# Fitting an antibody to a Halobacteriovorax rhodanese domain

How can one antibody satisfy a surface that mixes oily side chains, aromatic rings and charges? Covering nonpolar groups frees water, but burying a polar group is costly unless it finds a partner. That is the problem posed by this site on a rhodanese domain-containing protein from Halobacteriovorax. Every structure and binding outcome here is computed, not measured.

Target: MKTILIMISLVLLQSCFAPSKAQNKLQIVKSMGESTAKQFPTVKHLSIEDFEKLEASKYVLVDVRSAPERRVSMLPNAISKSEFEENPSKYQNKTIVTYCTIGYRSSKYAIKLQDKGLKVFSLKESILGWAVREKPLYIEGKETRKVHIYSDAWNFLPEGYTGVYK

Starting antibody Fv: VH: EVQLQQSGADLVKPGASVKLSCTASGFTIKKKTIHWVKQRPEQGLEWIGRIIPFLGDTKYDPKFQGKATITTDTSSNTAYLQLSSLTSEDTAVYYCASGEFGDGGGLDYWGQGTSVTVSS VL: DIQMTQSPASLSASVGETVTITCRASGNGIYLVAWYQQKQGKSPQLLVYSIDYLADGVPSRFSGSGSGTQYSLKINSLQPEDFGSYYCQHHEDGFYTFGGGTKLEIK

This is the structural model for those sequences.
């Protein structure tokens, strides 16, 4: 159990009670996602909870990670940045939702799209936020529980998920 | 403006230790990844290691295990590189550099470098 | 134990030419390759990260690409300020390694 999460919980808890490992990992990912989003105040940041309220026909989900990262897994029905850019007019009447690992690259890309007048959100916490909530990931239409992470230090994945960093 | 200001040049004797500093302005090092890089005269860049202060994770190139120690002091917004048991092979310029949140994001800000000369 | 071999070690070119510098990995892996420029006597500067993302302020004549074991930095229409040394850097599992460097000189 990580010292930071134990210290955060101590005000509310007796010494024998500790947050679960899953709750600790969720709080760390939420903290990283929020810190990242605050670096981009002109970007509209969409929580995973609010994203899940969107009608699927009304958005396009764009994975802005590199091809090796995408080959490990993607969010459901996401397209690559390169696929989006091949025909942007196909998505002209849709809300664009960008994501990456934790929100940095997706926020930088969102700025570029906003500068072109497009309606864009960056998905807060991105694929890590998605995975830590135990949501399904896909590669080539098949469900997987593998997620690219940069290194073992980024392994905030819940039990049953595997971080890929090689 | 974002800057990494490094400590001044050091002349040290073989067998001694040196501790180099790298102070950030315009950002908080706890929100970054901090790296140290060695460059011997007329040579390429060698990665020494990095620290992710937010996660408490430090990694070193195996060549520098036992040689280098990377620490931070978030209250002074400063990263440190300590080099021990110095030899002439440690004579180099040492850079600190910062990367965005995430190990693979590249090193977008670099200090000016600190020259360390190890002489008998 | 993956090594990155950068080539060429030196390259002569004229202003206006297009050049390509490569880094090759010794085995398969997931590499988030970055590229740096270093002018003589100066600190390195980031050009490209995560294979094909341009760093802030880097001209669009620079581009990165690659997959598998082969990664490249391309410089279109060389400018006088582009001459200097170039380094690739890979990252795997929190460990970083620089390529050997390429010195790009004016012809």
């Amino acid at each position: 159990m990580k010292t930071i999460l134990i210290m955060i919980s101590l005000v509310l808890l007796q010494s024998c009670f500790a947050p679960s490992k899953a709750q600790n990992k969720l709080q760390i990912v939420k903290s990283m996602g929020e810190s990242t989003a605050k670096q981009f105040p002109t970007v509209k940041h969409l929580s995973i909870e609010d994203f899940e309220k969107l009608e699927a026909s009304k958005y396009v989900l764009v994975d802005v990670r590199s091809a090796p990262e995408r080959r490990v897994s993607m969010l459901p029905n996401a397209i690559s940045k390169s696929e989006f850019e091949e025909n942007p007019s196909k998505y002209q009447n849709k809300t664009i939702v960008t994501y990456c690992t934790i929100g940095y690259r997706s926020s930088k890309y969102a700025i570029k799209l906003q500068d072109k007048g497009l309606k864009v959100f960056s998905l807060k916490e991105s694929i890590l936020g998605w995975a830590v909530r135990e949501k399904p990931l896909y590669i080539e239409g098949k469900e997987t529980r593998k997620v690219h992470i940069y290194s073992d230090a980024w392994n905030f994945l819940p039990e049953g998920y595997t971080g890929v960093y090689k | 403006e974002v800057q990494l200001q490094q400590s001044g040049a050091d002349l040290v004797k073989p067998g001694a230790s040196v501790k180099l500093s790298c102070t950030a302005s315009g950002f908080t090092i706890k929100k970054k990844t901090i790296h140290w890089v060695k460059q011997r005269p007329e040579q390429g860049l060698e990665w020494i290691g990095r620290i992710i202060p937010f996660l408490g994770d430090t990694k070193y190139d195996p060549k520098f295990q036992g040689k280098a120690t990377i620490t931070t002091d978030t209250s002074s917004n400063t990263a440190y590189l300590q080099l021990s048991s110095l030899t002439s092979e440690d004579t180099a310029v040492y850079y600190c550099a910062s990367g965005e949140f995430g190990d693979g994001g590249g090193l977008d800000y670099w200090g000016q470098g600190t020259s360390v000369t190890v002489s008998s | 134990d993956i090594q990155m071999t950068q080539s060429p070690a030196s390259l002569s070119a004229s202003v206006g030419e297009t050049v390509t510098i490569t880094c090759r990995a010794s085995g398969n892996g997931i590499y988030l390759v970055a590229w740096y420029q270093q002018k003589q006597g100066k600190s390195p500067q980031l050009l490209v990260y995560s294979i094909d993302y341009l760093a802030d302020g880097v001209p669009s004549r620079f581009s990165g690409s690659g997959s598998g074991t082969q990664y490249s930095l391309k410089i279109n229409s060389l400018q006088p300020e582009d001459f200097g040394s170039y380094y690739c850097q890979h990252h795997e599992d929190g460990f970083y390694t620089f390529g050997g460097g390429t010195k790009l000189e004016i012809k």

Numbering is sequential along each chain, and antibody residues are marked VH or VL. Each variant is compared with the parent sequence, the best design so far.

## VH p.Gly102Asp and VL p.Gly29Ala/p.Tyr49Arg

VH Gly102 in CDR-H3 grazes target Tyr150 and Trp154, VL Gly29 brushes target Lys166, and framework VL Tyr49 rests on target Arg105. Is binding gained or reduced with these substitutions?

Greatly reduced, in the prediction. No reliable pose emerges, so contacts cannot explain the loss, though an arginine facing an arginine is one suspect.

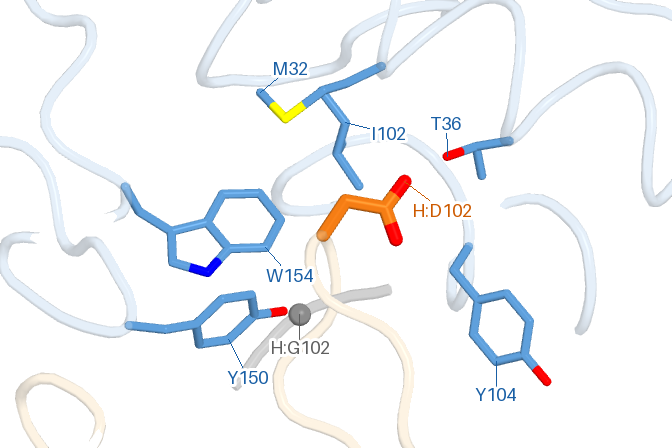
VH p.Gly102Asp laid onto the parent's pose near target Tyr150 and Trp154, with the old side chain gray, the new one orange and target residues blue. In every panel, a dashed line is a polar contact in that particular model; some don't hold up in repeat predictions, and the text doesn't count them.

## VH p.Phe54Val

VH Phe54 in CDR-H2 lies against target Met32. Is valine likely to strengthen binding?

No, it is predicted to weaken it. Valine keeps no stable contact, probably because it is too short to reach the methionine.

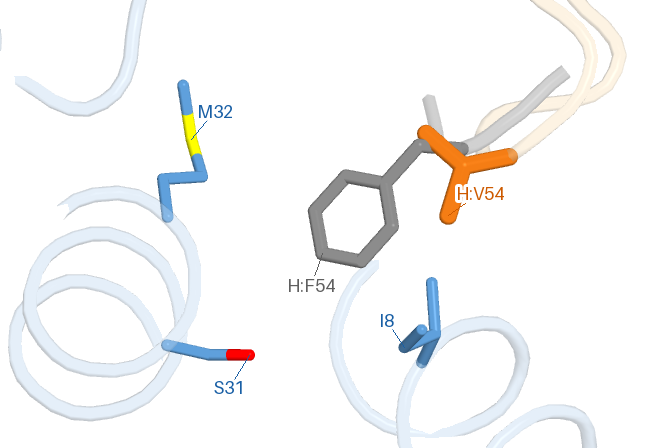
VH p.Phe54Val with target Ser31 and Met32.

## VH p.Glu100Tyr/p.Gly102Thr and VL p.Tyr53Asn

VH Glu100 leans on target Tyr104, VH Gly102 skims the two target rings, and VL Tyr53 in CDR-L2 touches target Val64 and hydrogen-bonds to its backbone. How does this variant's affinity compare?

Its predicted affinity closely matches the parent's. VH Tyr100 adds a hydrogen bond to target Thr36, VH Thr102 meets target Trp154, and VL Asn53 trades target Val64 for Lys81. Gains and losses may cancel, and the parent stays.

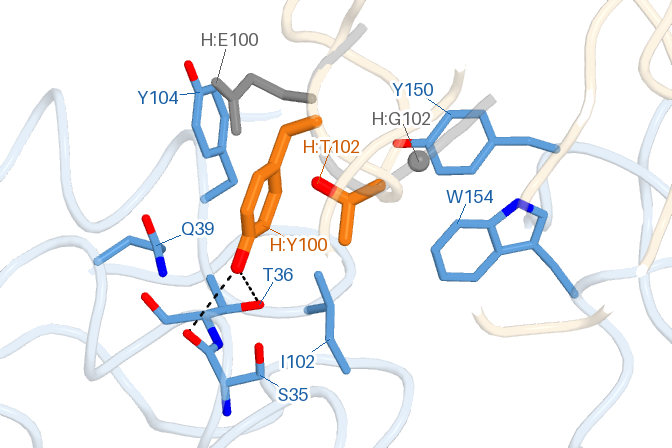
VH p.Glu100Tyr/p.Gly102Thr with target Thr36, Tyr104 and Trp154.

## VH p.Lys31Phe/p.Gly102Leu

VH Lys31 in CDR-H1 just reaches target Ser35, and VH Gly102 offers no side chain to target Tyr150 and Trp154. Does this variant enhance binding?

Yes, predicted binding is enhanced, and it becomes the parent. VH Leu102 nestles among target Thr101, Ile102, Tyr150 and Trp154, while VH Phe31 only grazes target Ser31 and Ser35. Filling a nonpolar hollow is a plausible reason, although neither substitution is tested alone.

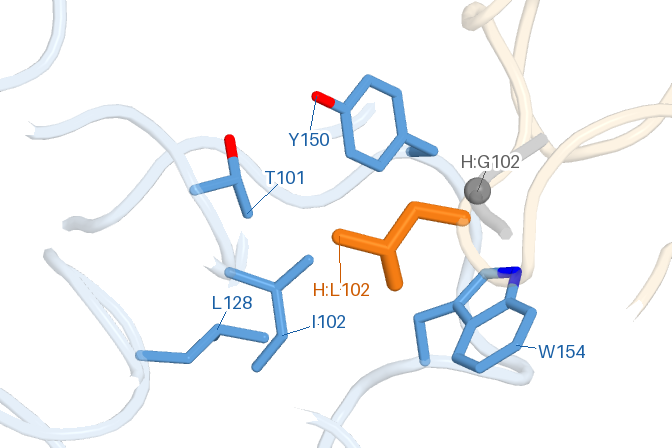
VH p.Gly102Leu with target Thr101, Ile102, Tyr150 and Trp154.

## VH p.Phe101Leu

VH Phe101 in CDR-H3 contacts target Met32 and Trp154. What happens to binding with leucine here?

Computed binding increases, and leucine is kept. It holds the same partners, while VH Phe31, Thr33 and Phe54 gain contacts with target Ser31, Trp154 and Ile28, respectively. The smaller side chain may let its neighbours settle in this setting.

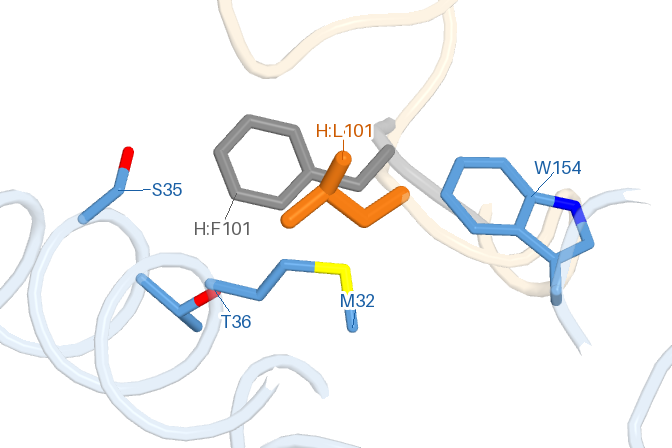
VH p.Phe101Leu with target Met32 and Trp154.

## VH p.Leu55Gln

VH Leu55 in CDR-H2 sits against target Phe156. Does glutamine hurt or help?

It hurts predicted binding badly. Glutamine hydrogen-bonds to the backbone of target Ala153 but leaves Phe156 to VH Phe54, and VH Glu100 loses its bond to target Gln39. The new bond apparently cannot repay the lost nonpolar fit.

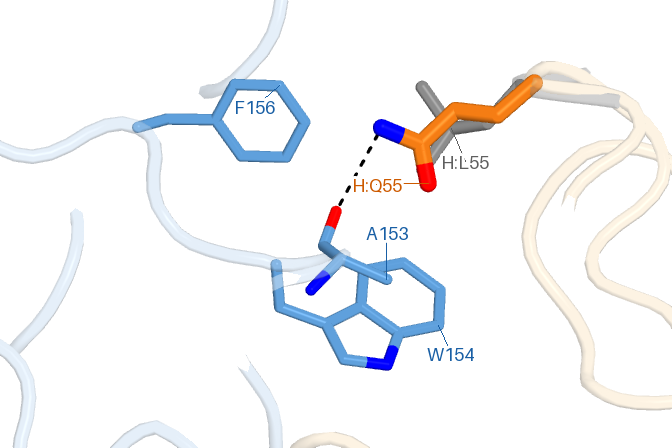
VH p.Leu55Gln with target Ala153 and Phe156.

## VL p.Tyr53Trp/p.His91Asp/p.Glu92Tyr

VL Tyr53 bonds to the target Val64 backbone and touches Arg105. In CDR-L3, VL His91 grazes target Tyr150 and VL Glu92 lies along target Lys166. Is binding gained or reduced?

Gained, by the prediction, and all three carry forward. VL Trp53 keeps the hydrogen bond and spreads over target Val64, Lys81 and Arg105, while the other two retain their partners. The broader ring may explain the gain, but its share is not isolated.

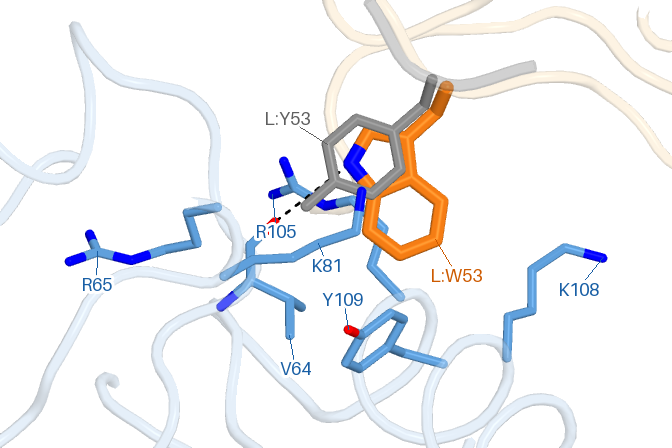
VL p.Tyr53Trp with target Val64, Lys81 and Arg105.

## VH p.Lys30Thr and VL p.Leu32Ile

VH Lys30 has no lasting target contact, while VL Leu32 in CDR-L1 touches target Glu69 and Tyr150. Is this pair likely to strengthen binding?

Yes, the prediction improves, and both join the parent sequence. VH Thr30 remains out of contact, but VL Ile32 additionally reaches target Pro68 and His148. The VH Leu102 backbone also switches its hydrogen bond from target Tyr150 to Arg105. Isoleucine's branching may fit better, though the pair shares the credit.

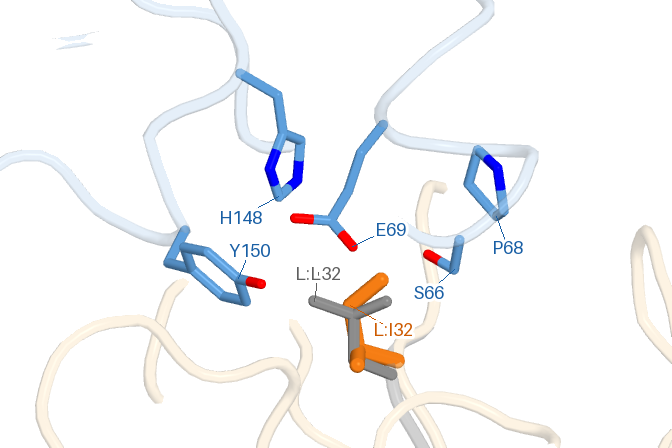
VL p.Leu32Ile with target Pro68, Glu69, His148 and Tyr150.

## VH p.Leu101Phe

VH Leu101 touches target Met32 and Trp154. How does restoring phenylalanine compare in affinity?

The two are predicted to be about level, so leucine stays. The ring keeps both partners while nearby contacts reshuffle. Leucine's earlier advantage thus seems modest or dependent on its surroundings.

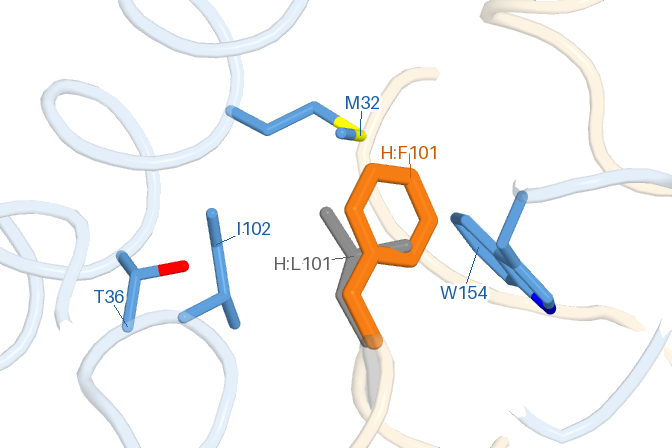
VH p.Leu101Phe with target Met32 and Trp154.

## VH p.Asp57Leu/p.Leu102Asp and VL p.Ser50Tyr

VH Asp57 brushes target Ala153, VH Leu102 fills the hollow beside target Trp154, and VL Ser50 hydrogen-bonds to target Arg105. Does this variant enhance binding?

No, modelled binding falls sharply. VH Leu57 rests on target Ala153. VH Asp102 forms a salt bridge with target Arg105 but lets go of Thr101 and Ile102, and VL Tyr50 replaces its hydrogen bond with packing on target Arg105 and Tyr150. Burying a charge and crowding the arginine are both plausible costs.

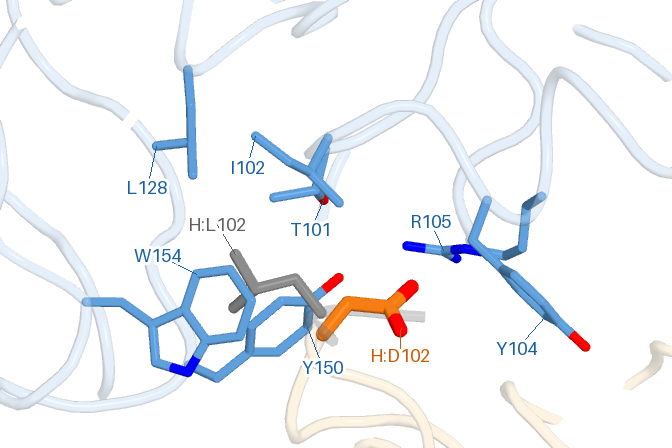
VH p.Leu102Asp with target Ile102, Arg105, Tyr150 and Trp154.

## VH p.Ile52Val

VH Ile52 in CDR-H2 leans on target Trp154. What happens to binding when it is shortened?

Predicted binding stays put, and the parent is retained. Valine still reaches the tryptophan, as VH Leu55 now does, so the extra carbon seems dispensable.

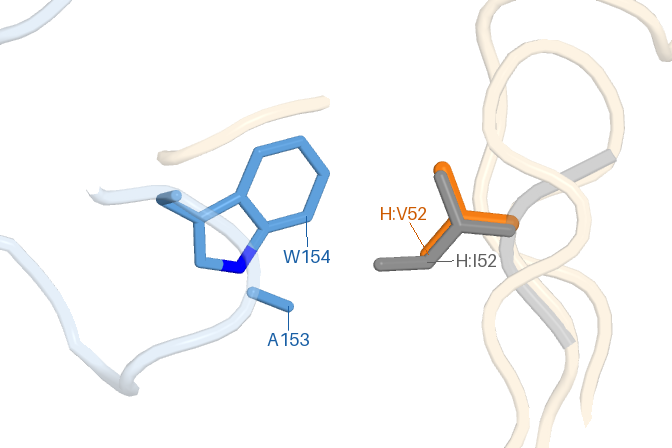
VH p.Ile52Val with target Ala153 and Trp154.

## VL p.Ser50Tyr/p.Asp93Leu

VL Ser50 bonds to target Arg105, and VL Asp93 lies against target Tyr165 and Lys166. Do these substitutions hurt or help?

They hurt considerably, in the model. VL Leu93 keeps its neighbours but has no charge to complement the lysine. VL Tyr50 again packs on target Arg105 and Tyr150, and the arginine loses its bonds to VL position 50 and the VH Leu102 backbone. Two large drops cast suspicion on this tyrosine, though it never appears alone.

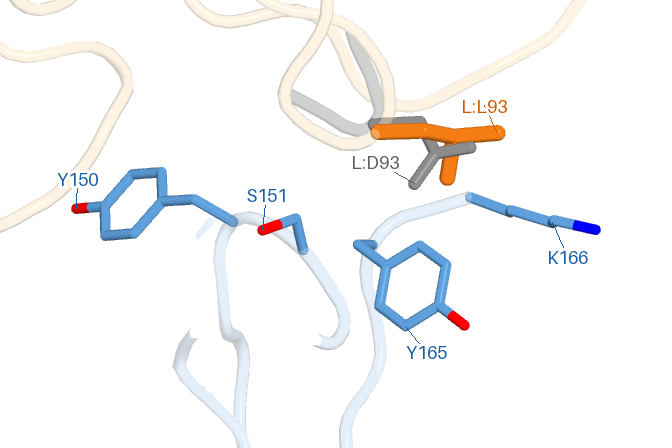
VL p.Asp93Leu with target Tyr165 and Lys166.

## VH p.Lys59Gly/p.Leu101Asp

VH Lys59 skims target Ser151, while VH Leu101 contacts target Met32 and Trp154. Is binding gained or reduced?

Reduced, as computed. VH Gly59 makes no stable contact, and VH Asp101 leaves target Met32 and only grazes Tyr150 and Trp154. A carboxylate probably suits this oily patch poorly, though losing the lysine may contribute.

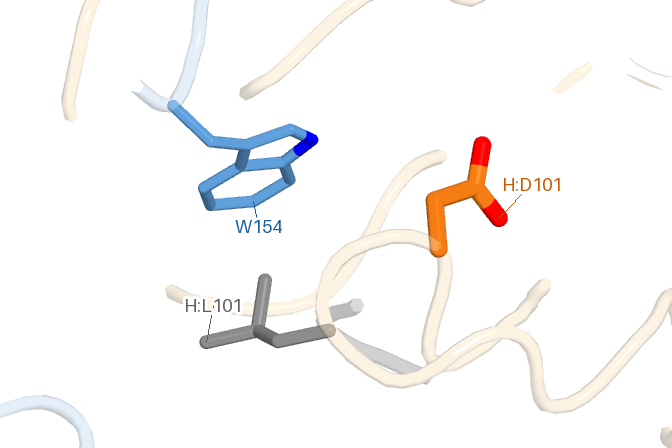
VH p.Leu101Asp near target Trp154, with the old binder laid onto the new pose.

## VL p.Ile32Thr/p.Asp93Trp

VL Ile32 spans target Pro68, Glu69, His148 and Tyr150, and VL Asp93 adjoins target Tyr165 and Lys166. Is this pair likely to strengthen binding?

No, the prediction is weaker. VL Thr32 holds only target Tyr150, VL Trp93 finds no new partners, and VL Trp53 loses its bond to target Val64. Reduced nonpolar coverage or the missing charge could be responsible.

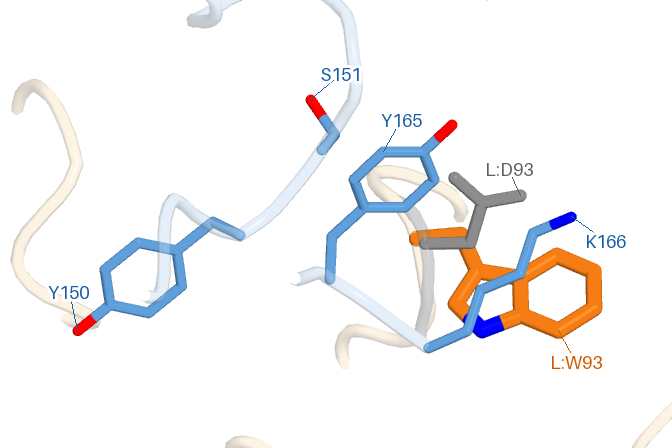
VL p.Asp93Trp with target Tyr165 and Lys166.

## What the target wants

The best design carries VH p.Lys30Thr/p.Lys31Phe/p.Phe101Leu/p.Gly102Leu and VL p.Leu32Ile/p.Tyr53Trp/p.His91Asp/p.Glu92Tyr. It is predicted to bind far better than the start, with a confidently modelled interface.

Final sequence: VH: EVQLQQSGADLVKPGASVKLSCTASGFTITFKTIHWVKQRPEQGLEWIGRIIPFLGDTKYDPKFQGKATITTDTSSNTAYLQLSSLTSEDTAVYYCASGELLDGGGLDYWGQGTSVTVSS VL: DIQMTQSPASLSASVGETVTITCRASGNGIYIVAWYQQKQGKSPQLLVYSIDWLADGVPSRFSGSGSGTQYSLKINSLQPEDFGSYYCQHDYDGFYTFGGGTKLEIK

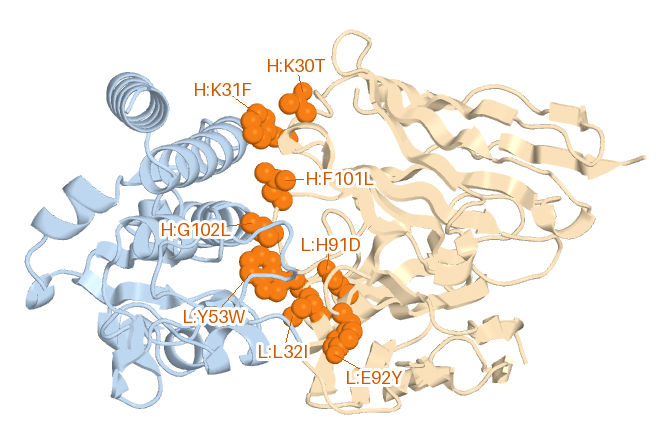
The final complex, with the target pale blue, the binder pale orange and side chains that differ from the start as orange spheres.

The predictions favor nonpolar cover over target Met32, Tyr150, Trp154 and Phe156: phenylalanine at VH 54, leucine at VH 55 and 102, leucine or phenylalanine at VH 101, and isoleucine or valine at VH 52. On VL they favor isoleucine at 32 beside target Pro68, tryptophan at 53 over target Val64 and Arg105, and a small hydrogen-bonding serine at 50, although these preferences come from combined substitutions.

They argue against shortening VH 54 or making VH 55 polar and, less certainly, against aspartate at VH 101 or 102, bulk at VL 50, and nonpolar replacements for VL Asp93. Within the oily patch, they favor a close nonpolar fit over an added hydrogen bond or salt bridge.